Edits to a nanobody modelled against ribosomal RNA small subunit methyltransferase J

The target was ribosomal RNA small subunit methyltransferase J from Succinivibrionaceae, or possibly one domain of it. The site examined was a surface of helices and adjoining loops.

Target sequence: MNSEDVYKLEVIVEDEVLASFCQRELDACRKILCSSPLFIKLSEGMVGLGNLNEPKQGLVFVDFVGGTMAHRRQFGGGKKSEAVARACFGNMNSPVIFDATAGLGRDAYVNAYLGARVHLFERNPVVRLLLKNGLDRAMSSDNSDFFRERMILEDVSTISEYSGDVVPDTVYLDPMYPERQKSALVKKEMRTFHELIGCDEDRLELLDDARKIAGKRVVMKNPKWAPILNEKVRTAEVVTKNHRFDIYSPLLRR

Starting nanobody: EVQLVESGGGVVQPGGSLRLSCAASGSIRNFLALAWYRQAPGKQRELVALIYGYDFIYSADSVKGRFTISRVNAKDTVYLQMNSLRPEDTALYYCYMSKYRDRKYEKYWGQGTLVTVSS

This is the structural model for those sequences.
Amino acid sequence: MNSEDVYKLEVIVEDEVLASFCQRELDACRKILCSSPLFIKLSEGMVGLGNLNEPKQGLVFVDFVGGTMAHRRQFGGGKKSEAVARACFGNMNSPVIFDATAGLGRDAYVNAYLGARVHLFERNPVVRLLLKNGLDRAMSSDNSDFFRERMILEDVSTISEYSGDVVPDTVYLDPMYPERQKSALVKKEMRTFHELIGCDEDRLELLDDARKIAGKRVVMKNPKWAPILNEKVRTAEVVTKNHRFDIYSPLLRR
Amino acid sequence: EVQLVESGGGVVQPGGSLRLSCAASGSIRNFLALAWYRQAPGKQRELVALIYGYDFIYSADSVKGRFTISRVNAKDTVYLQMNSLRPEDTALYYCYMSKYRDRKYEKYWGQGTLVTVSS
């Protein structure tokens, strides 16, 4: 039996309140999900993403309040031990960061709890709905002021569409890169994302757009083996075991 | 535990107005959903109006433009302003609130307040 079974639903509703809240977003999600084995489940205030072809896989969802993310906040290292923060902060204490490819918000959360005010942008409507739900649940928790102040999901999908008064110090880019490794340790979120969005083939355009907007730096996360884009304007790097953060100067002011 | 107490129900003629109140025994500031449901005799309970998060507002099509949900956090109270009432609005109206606390999804219901719209 394949993912095109007669009874496939793009959205499984077990939470009518959540469904009423998400109705506009769910229409956009259905258009994407109708051609894939992926589905959204609404249950107990949570938006989850499942895969009919992976019945043993649990749902993918965003959780800033508990689990691995809460543990990382409570017991993780400081700014120097978090490579994304070293790259995005530089010498700044409390930068404003535009996370232009926010995804499930993992890197945005790291930057936020280390002192940044992060504006999140996400163009995939399914990913965006997961992220928004995670933030809404976090904003109903005991730590709601932190999320309200430091993790702002923007209404527009891209940094180019941003029309507010905020000028970011840093624009952060972590676009999906083609997965070439056959690793048994690939997390379920990464596999589900790969099936949902594929890879971003417009990396140079993203970099160019970011350099027009950033006040102090642009940071792009890459696999270590990836070529350096626009090397002439790269000013620094931060290297970890598996990744390289390339740091670029912004464009000159006109 | 948060307890919810509705008030403001009563008998009103078609075209009239009522304002329902739902007083919570604790802070409503961090609730994920604040809502009014209604249940007419012989029918299933239905969502009437919703505040989700802080400022998203939804109303069912059957009451859109006539009913307005609002909240006053300082009073820990949610309201339903009902205008241009019709006989089909006759129902038991329930206050509903939900939140996360320590990874538990907690749902709270009031006992209901009766609204009767009749000539």

The 119-residue nanobody initially had no reliably modelled position on the target. Numbering ran sequentially along each chain, without an antibody numbering scheme. All structures and outcomes were computed, and none was measured. Each mutant was made from, and compared with, the best design so far, called the working design.

1. With Y100I in place, the target was predicted to be engaged better than by the starting nanobody. Replacing Tyr100 in CDR3 gave a definite binding position, with Ile100 lying against target Arg137 and its backbone hydrogen-bonding to target Ser140. A compact, branched hydrocarbon plausibly suited the aliphatic stretch of the arginine better than a phenol ring did. This mutant became the working design.

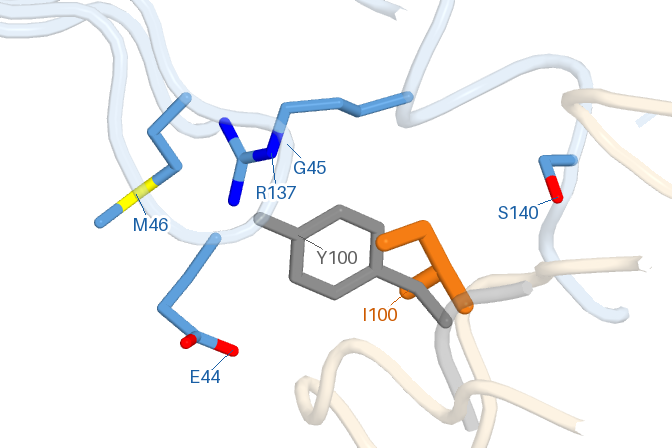
Y100I near target Glu44, Gly45, Met46, Arg137 and Ser140, with the old side chain gray, the new one orange and target residues blue. Each close-up shows one of several predicted models, with close polar atoms joined by dashes; the discussion ignores those that don't recur across predictions.

2. For the F31H mutant, the interface was predicted to bind about as well as before. In CDR1, histidine merely grazed target Ser140, as phenylalanine had. Elsewhere, binder Leu32 and Tyr52 lost their packing on target Asp136, while binder Arg29 no longer sat near the like charge of target Arg148. These changes may have offset each other, and the edit was not kept.

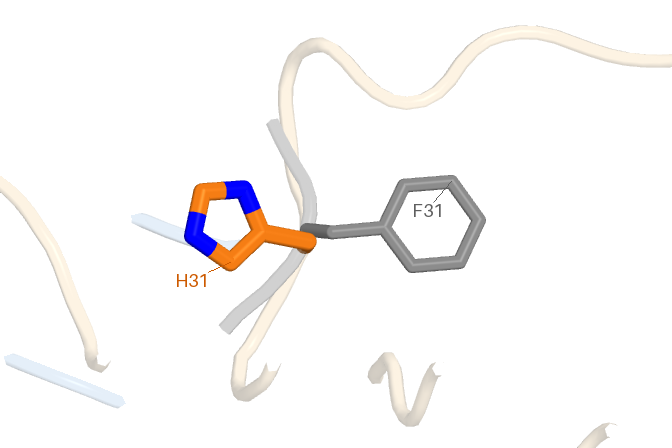
F31H, with no target residue near enough to draw.

3. Modelling of I100D with R103H indicated severely impaired binding. In CDR3, Ile100 had rested on target Arg137, while Arg103 had formed a salt bridge with target Asp63 and lain against Gly66. The mutant could not be placed reliably and was discarded. A carboxylate was probably a poor substitute for hydrocarbon packing, even beside an arginine, but the effects of the two edits could not be separated.

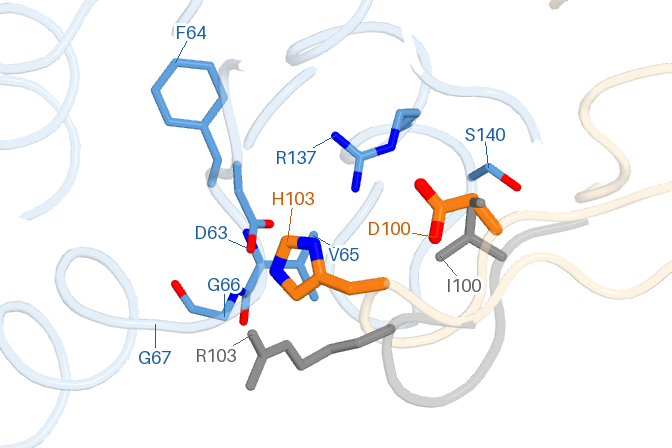
I100D and R103H laid onto the earlier pose, near target Asp63, Val65, Gly66, Arg137 and Ser140.

4. With I100V and K104R in place, predicted engagement was worse than for the working design. The model no longer settled on a position, leaving Ile100's contacts with target Arg137 and Ser140 without clear counterparts. Since Lys104 in CDR3 had made no lasting contact, the shorter reach of valine was the likelier cause, though this was not isolated. Neither edit was retained.

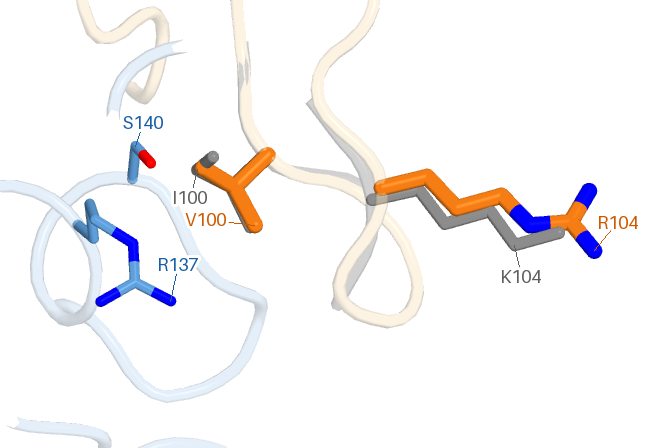
I100V and K104R, with target Arg137 and Ser140.

5. For the Y105F mutant, the interface was predicted to bind far better. Tyr105 in CDR3 had hydrogen-bonded to target Asp15 and packed against the loop residues Glu44 and Gly45. Phenylalanine kept the packing and gave up the bond. The hydroxyl may have cost more in lost hydration or constrained ring placement than its bond repaid. The edit was carried forward.

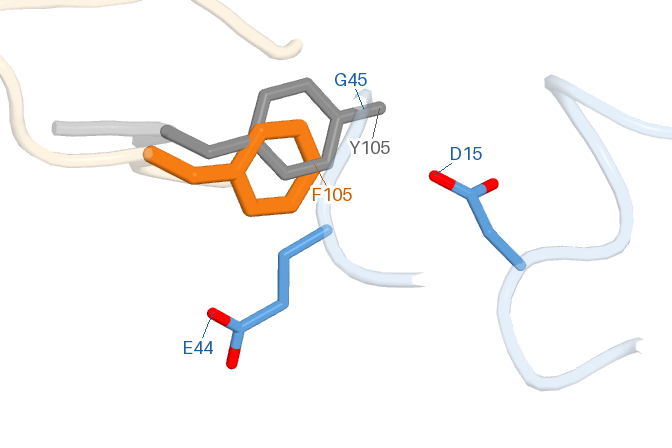
Y105F beside target Asp15, Glu44 and Gly45.

6. Modelling of L32E pointed to greatly impaired binding. Leu32 in CDR1 had nestled against target Asp136 and Ser140, whereas the glutamate mutant had no dependable binding position. Exchanging a nonpolar contact for a negative charge beside an aspartate probably added repulsion and a cost of shedding water. Leucine was retained.

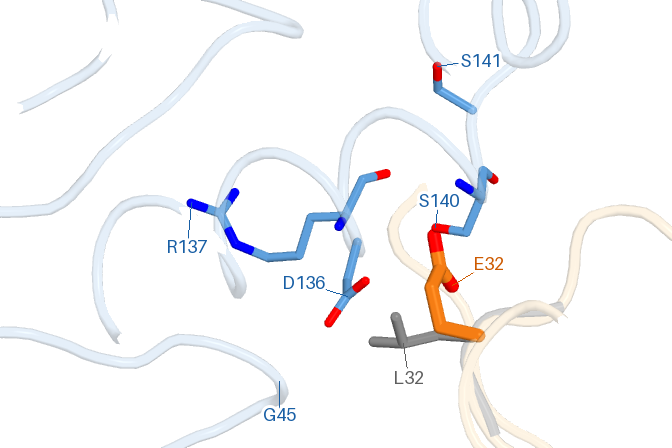
L32E laid onto the earlier pose, near target Gly45, Asp136, Arg137, Ser140 and Ser141.

7. With I100V and F105H in place, the target was predicted to be engaged far worse. Ile100 had packed against target Arg137, and Phe105 against Glu44 and Gly45, but the mutant's placement was uncertain. Both edits reduced nonpolar surface in CDR3, which could explain the loss without showing which mattered more. The working design stood.

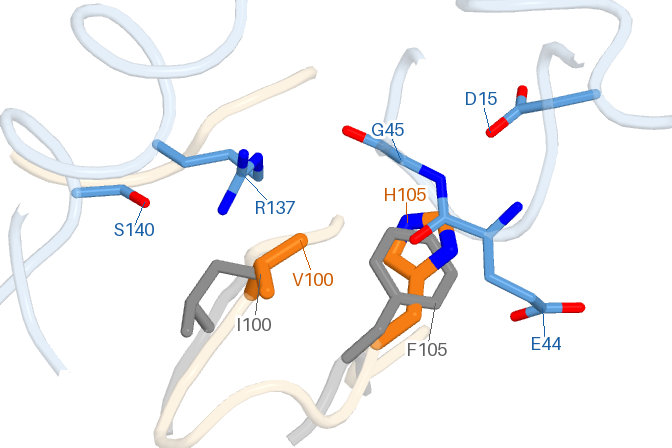
I100V and F105H, with target Asp15, Glu44, Gly45, Arg137 and Ser140.

8. For the mutant combining N30S and F105H, the interface was predicted to bind much worse. Asn30 in CDR1 had lain against target Ser140 and hydrogen-bonded to Ser144, a reach that serine might lack. Histidine again replaced the phenyl ring on target Glu44 and Gly45, and again no reliable position emerged. The recurrence cast suspicion on the polar ring, although it was never tested alone. Both edits were dropped.

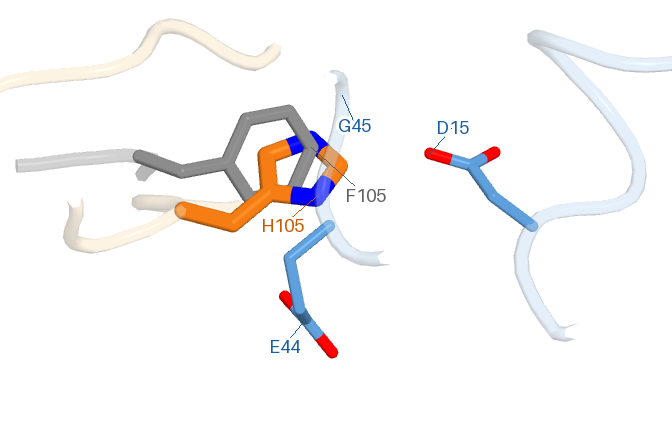
F105H near target Asp15, Glu44 and Gly45.

9. Modelling of F31A with K104R indicated improved binding. Ala31 only brushed target Ser140, as Phe31 had, and neither lysine nor arginine at 104 held a steady contact. Elsewhere, binder Ile100 gained packing on target Ser140, and binder Asp102 came near the like charge of target Asp142. The loops may have settled differently, but neither edit could be credited individually. Both entered the working design.

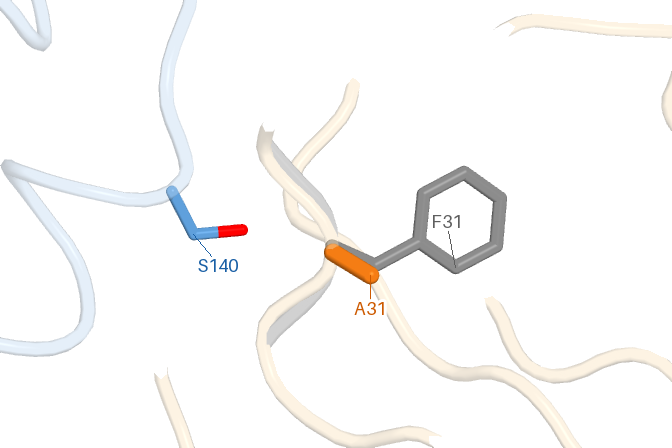
F31A beside target Ser140.

10. With Y58W and K107A in place, the target was predicted to be engaged better. Trp58 in CDR2 lay against target Ser20, as tyrosine had, while position 107 in CDR3 stayed without lasting contact. Binder framework residue Leu47 gained packing on target Glu16, and binder Tyr52 lost its contact with target Val17. The broader indole may have covered this helix better, although the edits were not separated. Both were carried forward.

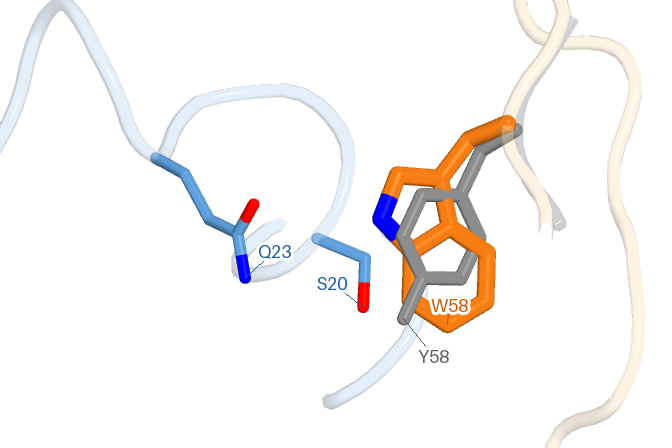
Y58W beside target Ser20 and Gln23.

11. For the K99R mutant, predicted binding was essentially no different. Either side chain at this CDR3 position made only glancing contact with target Ser140, so exchanging one long cation for another presumably altered little. Lys99 was kept.

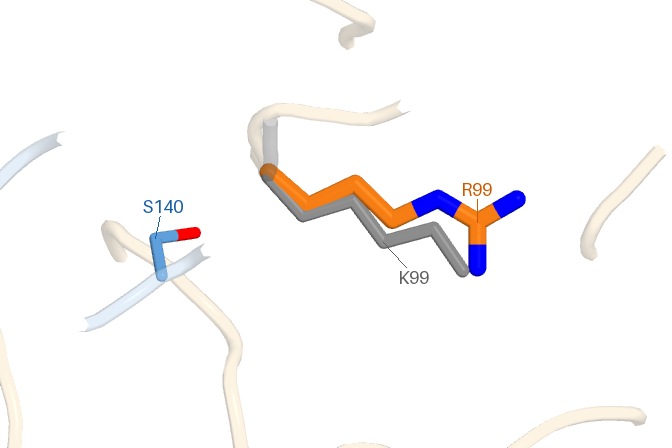
K99R near target Ser140.

12. Modelling of R101Y with D102R suggested largely unaltered binding. Position 101 in CDR3 had no persistent contact before or after. Arg102 removed the like-charge pairing of Asp102 with target Asp142, but found no steady partner of its own. The pair was not adopted.

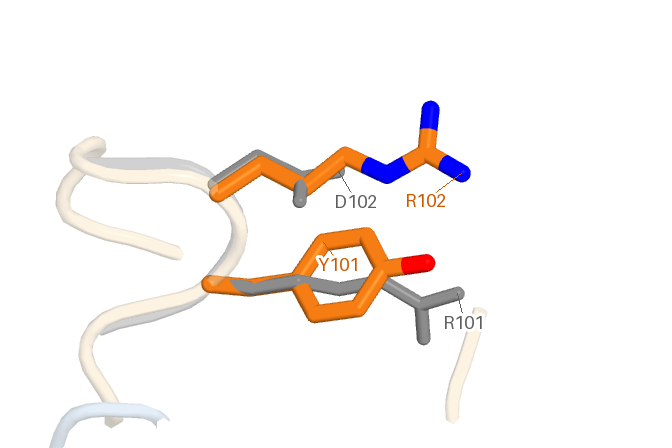
R101Y and D102R, with no target residue within drawing range.

13. With D102R alone in place, the target was predicted to be engaged about as well as by the working design. The like-charge pairing with target Asp142 again disappeared without a salt bridge replacing it. Any repulsion was therefore probably weak, perhaps screened by water, and R101Y had apparently hidden no benefit. Asp102 remained.

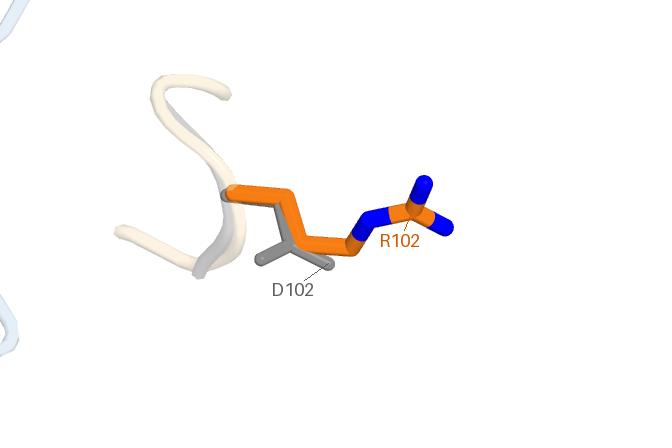
D102R, with no target residue close enough to show.

14. For the mutant combining A31Q and I100Q, the interface was predicted to bind worse. Gln31 skimmed target Ser140 as alanine had. Gln100 still lay against target Arg137 but lost isoleucine's packing and backbone hydrogen bond at Ser140. Binder Asn30 and Leu32 also lost their backbone bonds to that serine, and binder Arg103 its packing on target Val65. Although not isolated, the polar, unbranched Gln100 may have loosened both loops. The mutant was set aside.

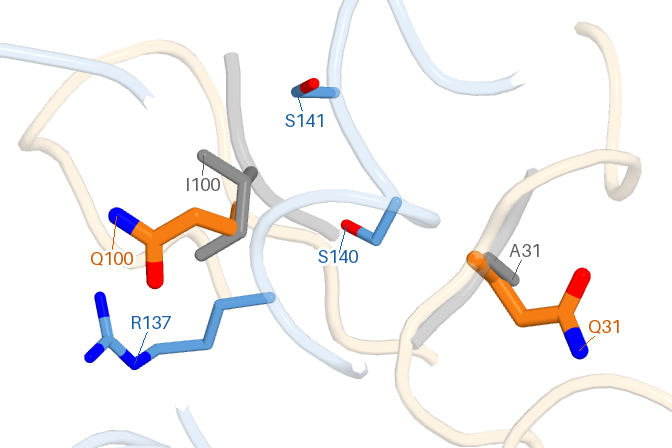
A31Q and I100Q, with target Arg137, Ser140 and Ser141.

15. Modelling of R101Y with R103G indicated little change in binding. Position 101 again had no steady partner. Arg103 had hydrogen-bonded to the backbone of target Val65 and lain across Val65 and Gly66, whereas glycine scarcely reached Val65. These contacts appeared to add little, and the working design was unchanged.

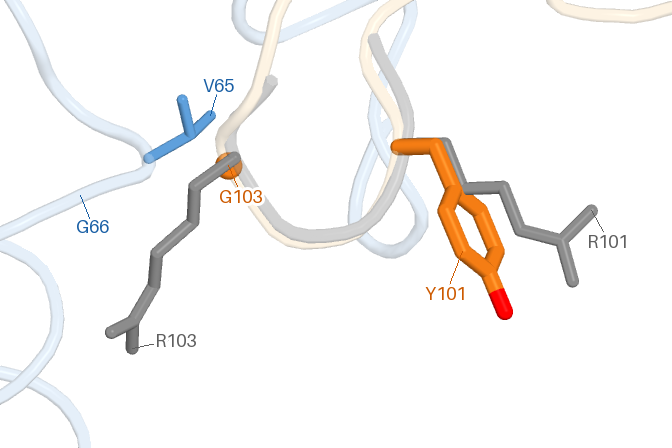
R101Y and R103G, with target Val65 and Gly66.

16. With F56D in place, the target was predicted to be engaged worse. Phe56 in CDR2 had packed against target Phe21. Aspartate still touched that ring and formed a salt bridge with target Lys132, but also approached the like charge of Asp136. Binder Tyr52 regained target Val17, and binder Trp58 hydrogen-bonded to the backbone of target Ser20. However, binder Leu32 lost its backbone bond to target Ser140, and binder Leu47 and Arg103 their packing on target Glu16 and Val65, respectively. The new polar contacts seemingly did not repay the loss of aromatic packing, and Phe56 was kept.

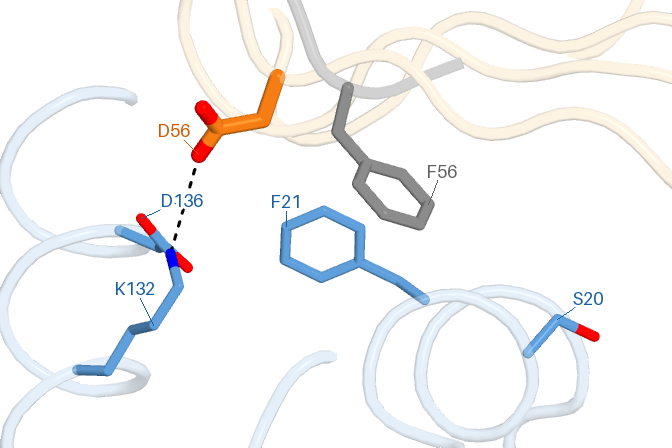
F56D among target Ser20, Phe21, Lys132 and Asp136.

17. For the R103G mutant, the interface was predicted to bind much as before. Glycine again gave up the hydrogen bond to target Val65 and the packing on Val65 and Gly66, keeping only a faint touch. The arginine thus appeared dispensable, perhaps because ordering a long, flexible side chain offset its contacts. The edit was not adopted.

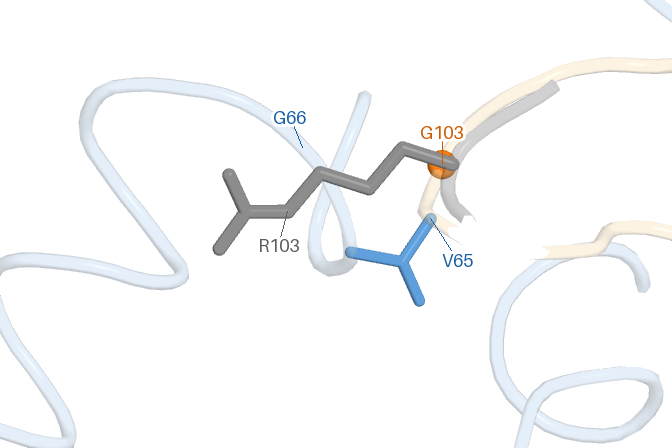
R103G beside target Val65 and Gly66.

The best design overall was the mutant from paragraph 10, carrying F31A, Y58W, Y100I, K104R, Y105F and K107A. It was predicted to bind far better than the starting nanobody, through a confidently modelled interface.

Final nanobody: EVQLVESGGGVVQPGGSLRLSCAASGSIRNALALAWYRQAPGKQRELVALIYGYDFIWSADSVKGRFTISRVNAKDTVYLQMNSLRPEDTALYYCYMSKIRDRRFEAYWGQGTLVTVSS

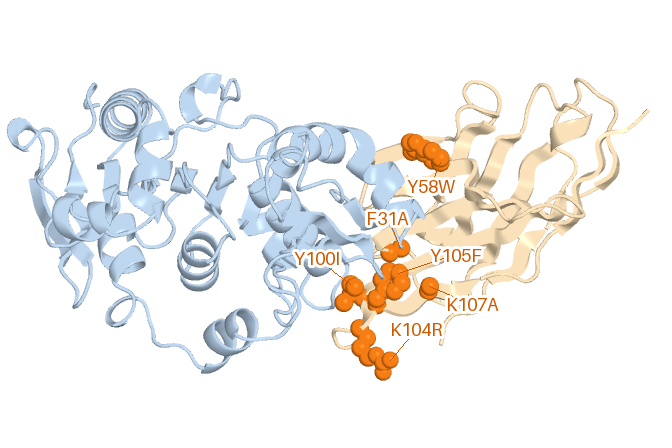
The final complex, with the target pale blue, the binder pale orange and side chains differing from the start as orange spheres.

The predictions favored nonpolar packing supported by backbone hydrogen bonds. On the target helix bearing Asp136, Arg137 and Ser140, they favored leucine at binder position 32 and isoleucine at 100. Both, like binder Asn30, bonded through their backbones to Ser140, and Asn30 also reached Ser144. Against target Glu44 and Gly45, a plain phenyl ring at 105 was preferred.

On the helix spanning target Glu16 to Phe21, the favored design placed phenylalanine at 56 against Phe21 and tryptophan at 58 against Ser20. Binder Tyr37, Leu47, Leu50 and Tyr96 surrounded target Val17, and binder Tyr52 contacted target Leu18, Phe21 and Asp136, although these positions were never varied.

The predictions disfavored acids at 32 and 56 and tyrosine at 100 and 105. On evidence from paired edits only, they also argued against valine, aspartate or glutamine at 100 and histidine at 105. The substitutions tried at 99, 101 and 102, and glycine at 103, made little predicted difference. An added salt bridge or a relieved charge pairing did not by itself improve predicted binding.